# A minibinder against a Flavobacterium RelE/ParE toxin

The target was a Flavobacterium toxin of the RelE/ParE family, part of a type II toxin-antitoxin system.

Target sequence: MEVIWTEKAEKTYSKNYEYLVENWSLTIAEKFDEEVLKTIDIISKNPHLGLYNRDFDFSSILVVKQITLFYTVVGGKILLLLFHDNRQKEVKDLF

Starting minibinder, 63 residues: MPFEISEEEFEKLFEKAKKFFDDEKIERKVKKLKKAAKKNPKKAKLMFLLFEIRVEYLEIKSQ

The predicted pose of the binder on its target:
Amino acid sequence: MEVIWTEKAEKTYSKNYEYLVENWSLTIAEKFDEEVLKTIDIISKNPHLGLYNRDFDFSSILVVKQITLFYTVVGGKILLLLFHDNRQKEVKDLF
Amino acid sequence: MPFEISEEEFEKLFEKAKKFFDDEKIERKVKKLKKAAKKNPKKAKLMFLLFEIRVEYLEIKSQ
């Protein structure tokens, strides 16, 4: 399944990478990059693996313990919506 | 309870959404979002943002 990056997903991906460099280490930020690629490959093959919210038609999947990827399926393609920093507590309340 | 998203922002997003979703689907999302906003405003804000991102993508694709 084709994967499409929204502008917001690109921006939040970059912001989270920078956050990891500043607050953890370059090694951890590079691990985040690797986990992003693996996660996208996984959901491209099986988009139903994430936690699904039927009311708003989005799914979520952990990339690393600090960062959750939100996505949806639109027109037979995977649309990446947001890389969310889990320290912002809103994600826990979704589930 | 007050909804953290301004009424203007709310109206603007759901007017855009009418291009891609029928009125019944939009009405259900509005009701659910308002219910969520009363119970957990932070959750409602995130749900609004995720829907906004999808609508903005659909608008770009339709150009």

The target's site combined largely hydrophobic strand residues, including I4, F58, F70, L79, L81 and L82, with a loop carrying D55 and F56. The binder laid helix 3 across the strands and helix 2 beside the loop.

All structures and binding outcomes here were computed, and none was measured in an experiment. Each design made one or more swaps in the parent sequence, meaning the best binder up to that point.

## Helix 3 and the target's strands

The R54Y design gave a large gain in predicted affinity. Arginine had formed a salt bridge with target D57, whereas tyrosine lay against target T72, V74 and L79, and binder F51 now reached target F56. A broad ring probably covered this mostly nonpolar surface better than a flexible, charged chain. The swap entered the parent sequence.

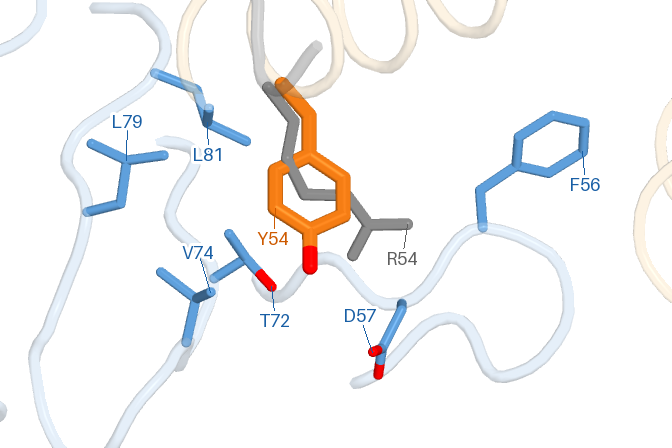
R54Y near target D57, T72, V74 and L79, with the old side chain gray, the new one orange and target residues blue. These views use one predicted model apiece and draw its polar contacts as dashes; the text follows the consensus of the predictions, so the two can differ.

Put simply, R28W/K42E/L50M/F51Q was predicted to make the binder stick less tightly, and it was dropped. Methionine kept leucine's partners, position 28 still only grazed target D55, and glutamine added a hydrogen bond to the backbone of target F56. However, position 42 lost its salt bridge with target E90, and binder K29 lost its bond to the backbone of target D55. No single swap could be blamed.

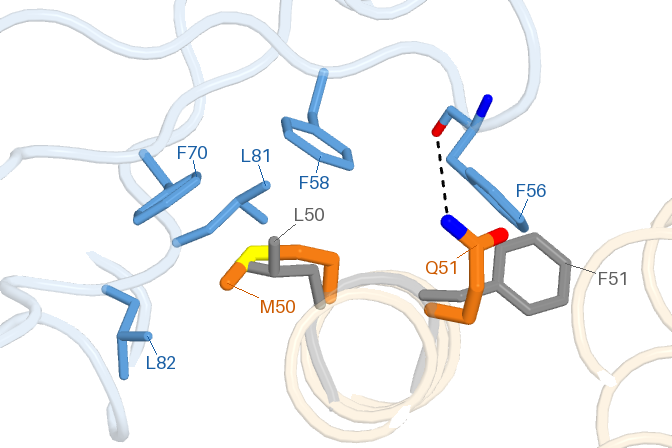
L50M and F51Q beside target F56, F58, F70, L81 and L82.

## Helix 2 and the edges of the interface

The K32L swap seemed to do nothing to predicted binding, so the parent sequence stayed. Leucine gave up lysine's salt bridge with target D55 but still touched that residue and also reached target F56. The new hydrophobic contact may have roughly repaid the lost charge pair.

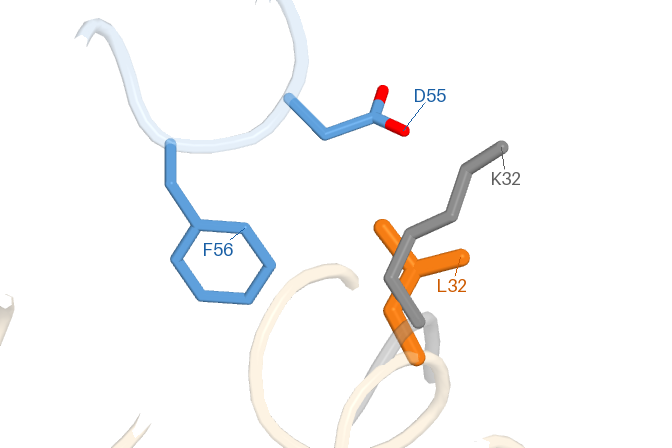
K32L beside target D55 and F56.

If tested, F3Y/K32I/K42E was expected to come out ahead of the parent sequence, which it replaced. Isoleucine met target D55 and F56 much as leucine had, while position 3 made no lasting contact. Binder E42 stayed against target E90 without the salt bridge. These contacts did not explain the gain, and K42E had now appeared in both a losing and a winning design.

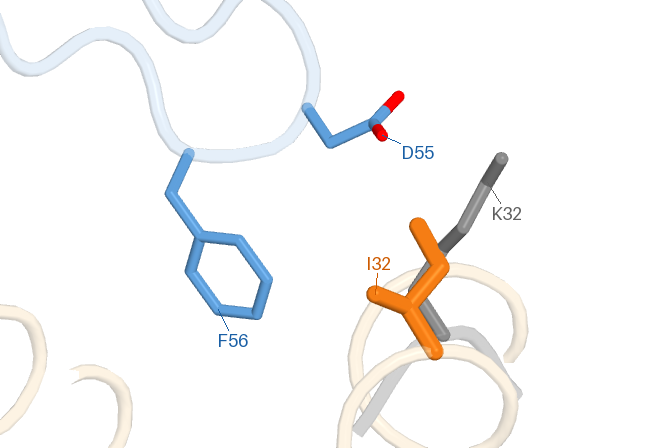
K32I beside target D55 and F56.

My read on D23K/L49D, from the prediction, was a probable gain in affinity, and both swaps were carried forward. Leucine 49 had rested on target K8 and L82, but neither new side chain held a steady contact. Binder L46 picked up target L82, binder E42 moved from target E90 to K89, and binder N40 lost a hydrogen bond to target D93. A lysine neighbor should suit glutamate better, though the cause of the gain remained unclear.

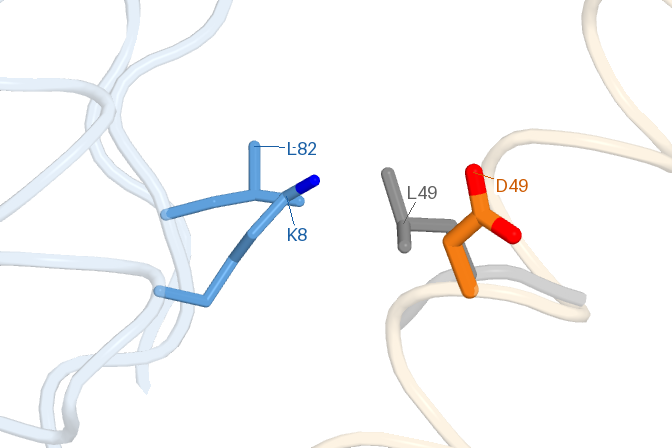
L49D with target K8 and L82.

## Along the face of helix 3

Against the target, the L33M/L46I form was predicted to perform worse than the parent sequence and was set aside. Methionine still touched target F56. Isoleucine kept target F70, H84 and L94 but missed L82, and binder Y57 lost target I4. Branching nearer the backbone may have changed how the helix sat, although the swaps were not separated.

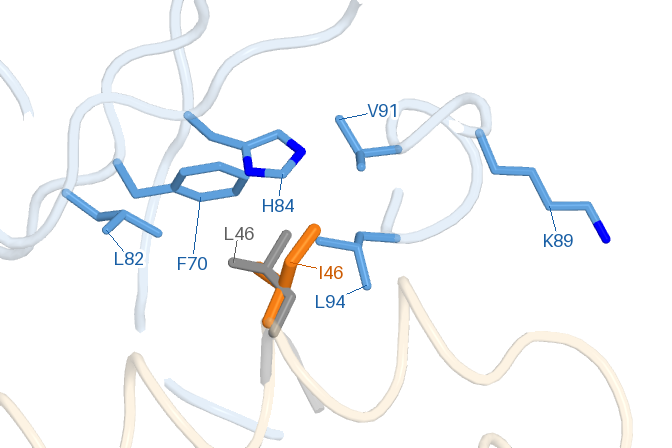
L46I among target F70, L82, H84 and L94.

The L50N/F51Y/I53V/Y57E design brought a large loss in predicted affinity and was discarded. Asparagine put a polar amide among leucine's hydrophobic partners. Position 51 lost target F58, the shorter valine lost target L82, and glutamate lost target I4 and V74 while gaining T6. Together, the swaps probably thinned the nonpolar cover over the strands.

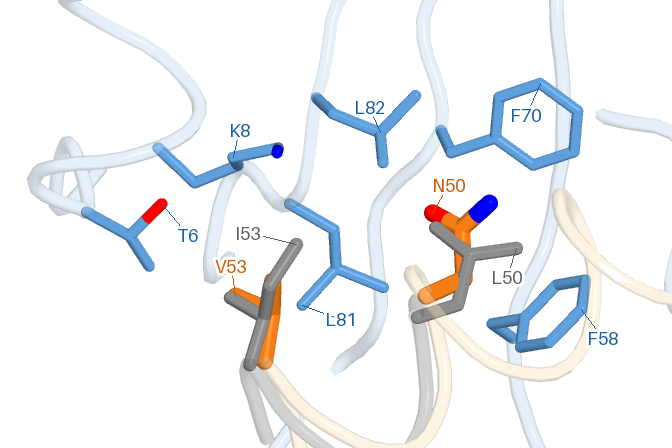
L50N and I53V with target T6, K8, F58, F70, L81 and L82.

In plain terms, R28F/L46V/I53L made the modelled binder hold far less tightly, and it was not kept. In the parent sequence, R28 had paired with target D55, L46 had met target F70, L82, H84 and L94, and I53 had met target T6, K8, L81 and L82. The new design could not be placed reliably on the target, so its contacts offered no explanation.

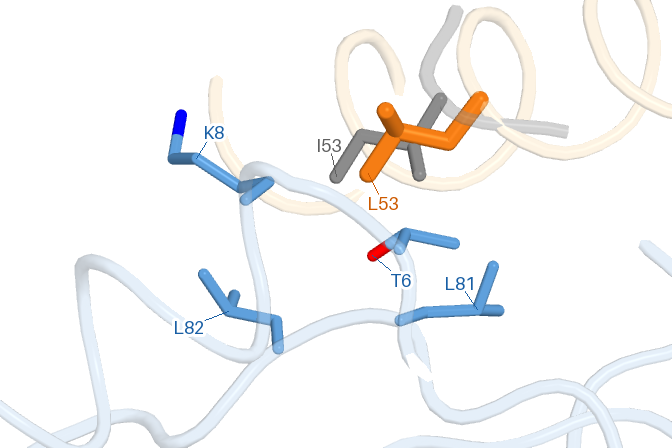
I53L with target T6, K8, L81 and L82.

The K43R/L46D/Y54M/L58E swaps seemed to hurt predicted binding badly, leaving the parent sequence in place. Aspartate formed a salt bridge with target K89 but abandoned F70, L82 and H84. Methionine touched target T72 and L81, losing V74 and L79. Arginine added contact with target F95, and position 58 still only brushed target V74. The new polar interactions apparently could not replace the lost packing.

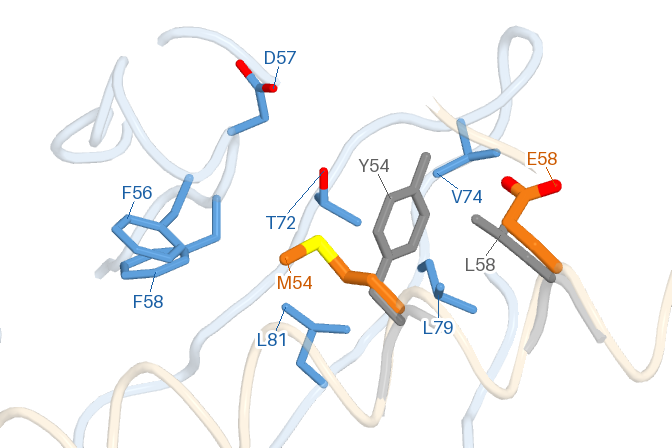
Y54M and L58E near target T72, V74, L79 and L81.

In a test, L46A/I53Y would be expected to fall far behind the parent sequence, so it was dropped. Alanine lost all of leucine's partners and touched only target V91. Tyrosine hydrogen-bonded to target T6 and the backbone of E7 and K8, but left L81 and L82. Here too, added hydrogen bonds seemed a poor exchange for hydrophobic contact, though either swap could have caused the loss.

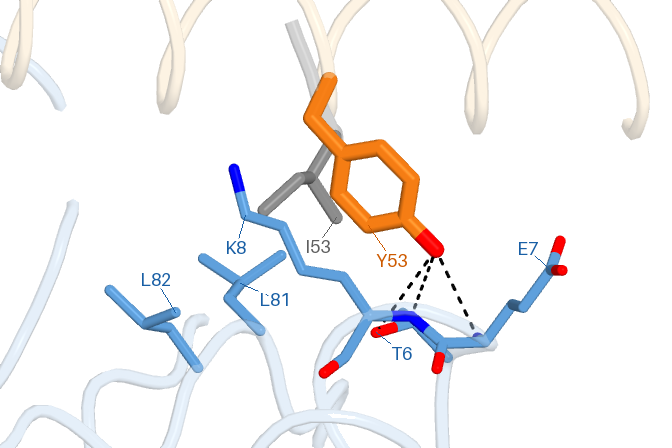
I53Y with target T6, E7, K8, L81 and L82.

## Binder position 50 and its surroundings

I read the prediction for L50R as a probable large loss in affinity, and the swap was rejected. Leucine had sat among target F58, F70, L81 and L82, while arginine yielded no trustworthy bound structure. A long, charged side chain was presumably hard to bury there.

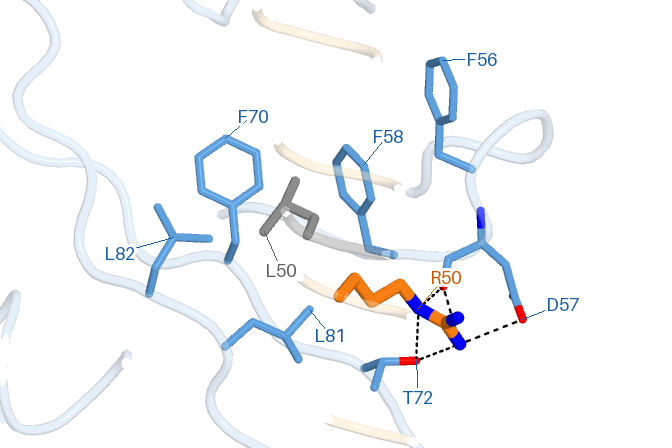
L50R with target F58, F70, L81 and L82.

The K43Q/L50I form was predicted to perform on a par with the parent sequence and was not adopted. Glutamine lost lysine's contacts with target D93 and L94, including a backbone hydrogen bond. Isoleucine kept target F58, F70 and L81 but not L82. The lost contacts therefore looked dispensable in this setting.

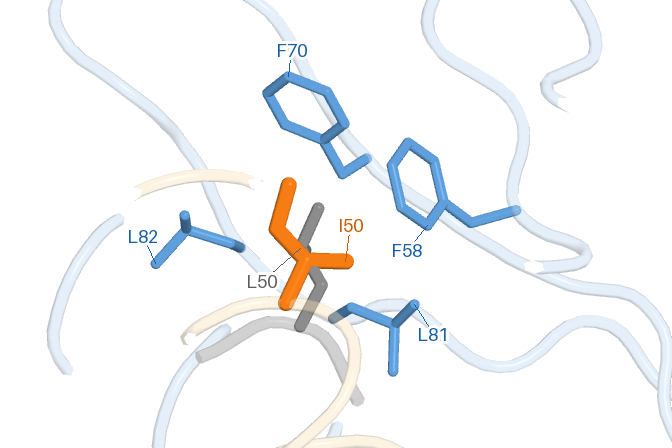
L50I with target F58, F70, L81 and L82.

The L50T design left predicted affinity about level, and the parent sequence stood. Like isoleucine, threonine touched target F58, F70 and L81 and missed L82. Elsewhere, binder K29 and E42 gained salt bridges with target D57 and R87, respectively. The position apparently tolerated a smaller, uncharged, branched side chain, even one bearing a hydroxyl.

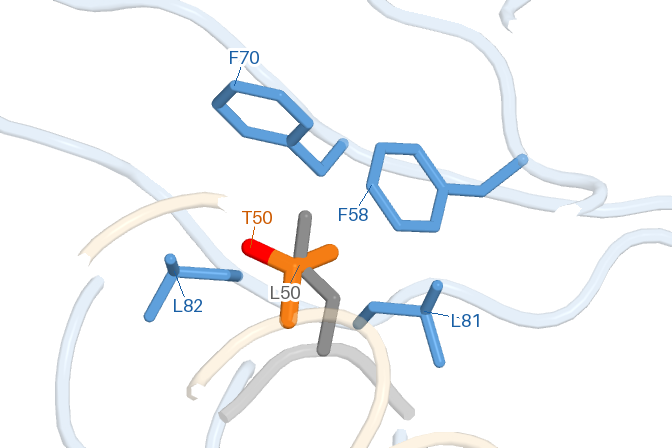
L50T with target F58, F70, L81 and L82.

Simply put, K12R/F20Y/K29A/L50T was predicted to make the binder stick more tightly, and it became the parent sequence. Positions 12 and 20 had no steady target contact, alanine still touched target F56, and threonine kept target F58, F70 and L81. Binder K25 gained a hydrogen bond to the backbone of target R54, and binder M47 reached target F58, while some packing was lost elsewhere. Since L50T alone had been neutral, the gain presumably needed at least one of its companions.

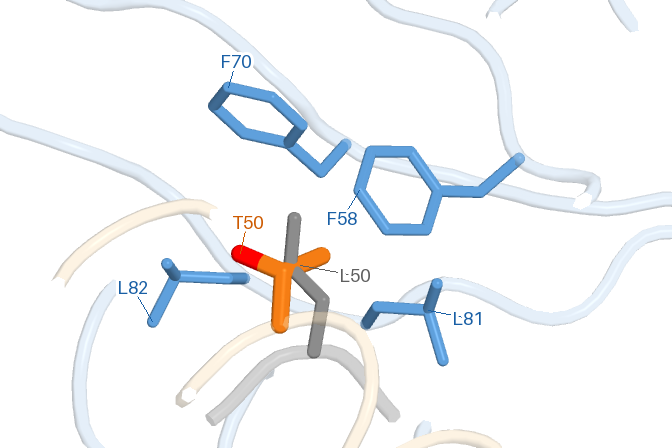
L50T amid target F58, F70, L81 and L82.

## Around target F56

The F21K/M47I swaps appeared to harm predicted binding greatly and were not retained. Phenylalanine had leaned on target D57, which lysine scarcely reached, and isoleucine kept target F56 but lost F58. The binder shifted, breaking its bond to target R54 and its contact with target I4. Either original side chain may have helped to seat the helices.

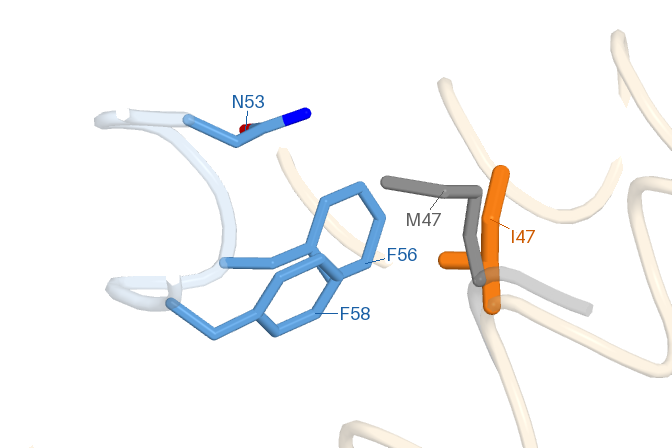
M47I with target N53, F56 and F58.

If tested, Y3N/F14Q/A29R/E42D was expected to trail the parent sequence by a wide margin, and it was discarded. Glutamine lost phenylalanine's contact with target F56. Arginine gained a hydrogen bond to the backbone of target D55, but binder K25 and Y54 lost theirs to target R54 and D57. Positions 3 and 42 still had no lasting contact. Removing aromatic residues may also have loosened the binder's fold, though no swap was isolated.

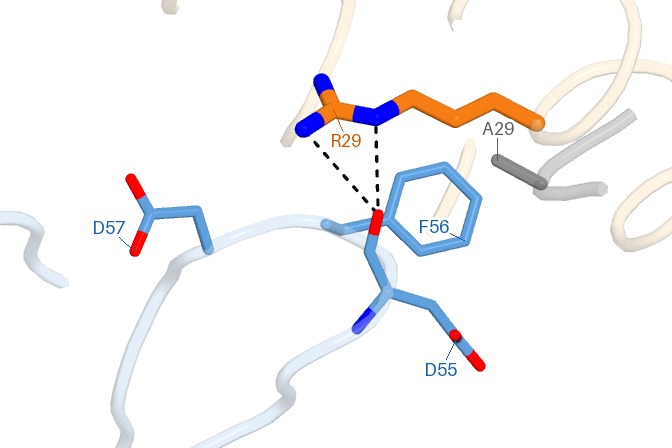
A29R with target D55, F56 and D57.

## The interface as a whole

The best design was F3Y/K12R/F20Y/D23K/K29A/K32I/K42E/L49D/L50T/R54Y. It had a confidently modelled interface and was predicted to bind far better than the start.

Final sequence: MPYEISEEEFERLFEKAKKYFDKEKIERAVKILKKAAKKNPEKAKLMFDTFEIYVEYLEIKSQ

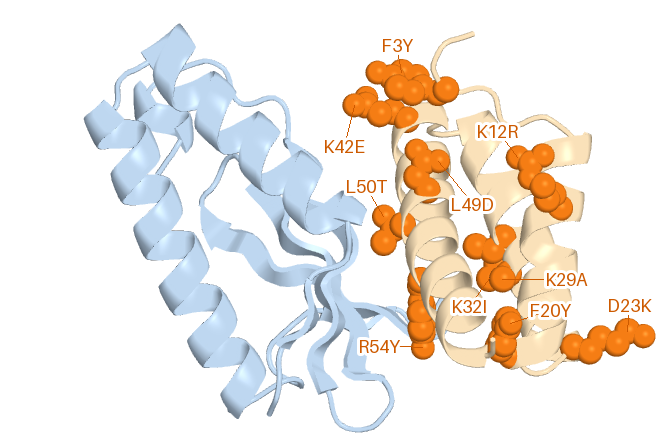
The final complex, with the target pale blue, the binder pale orange and side chains that differ from the start as orange spheres.

The predictions favored a mostly nonpolar helix 3 face over the target's strands, carried by binder L46, I53, Y54 and Y57. Tyrosine at 54 had the clearest support, as the only gain traced to a single swap. Position 50 accepted leucine, isoleucine or threonine, but not arginine. Around target F56, the favored design kept hydrophobic binder residues F14, A29, L33, M47 and F51, with binder F21 against target D57 and binder K25 and R28 making polar contacts to the loop.

The predictions argued against shrinking or charging binder position 46, reshaping 53, or replacing interface aromatics with polar residues, although that evidence came from combined swaps. New salt bridges and hydrogen bonds did not rescue designs that gave up much of their hydrophobic packing.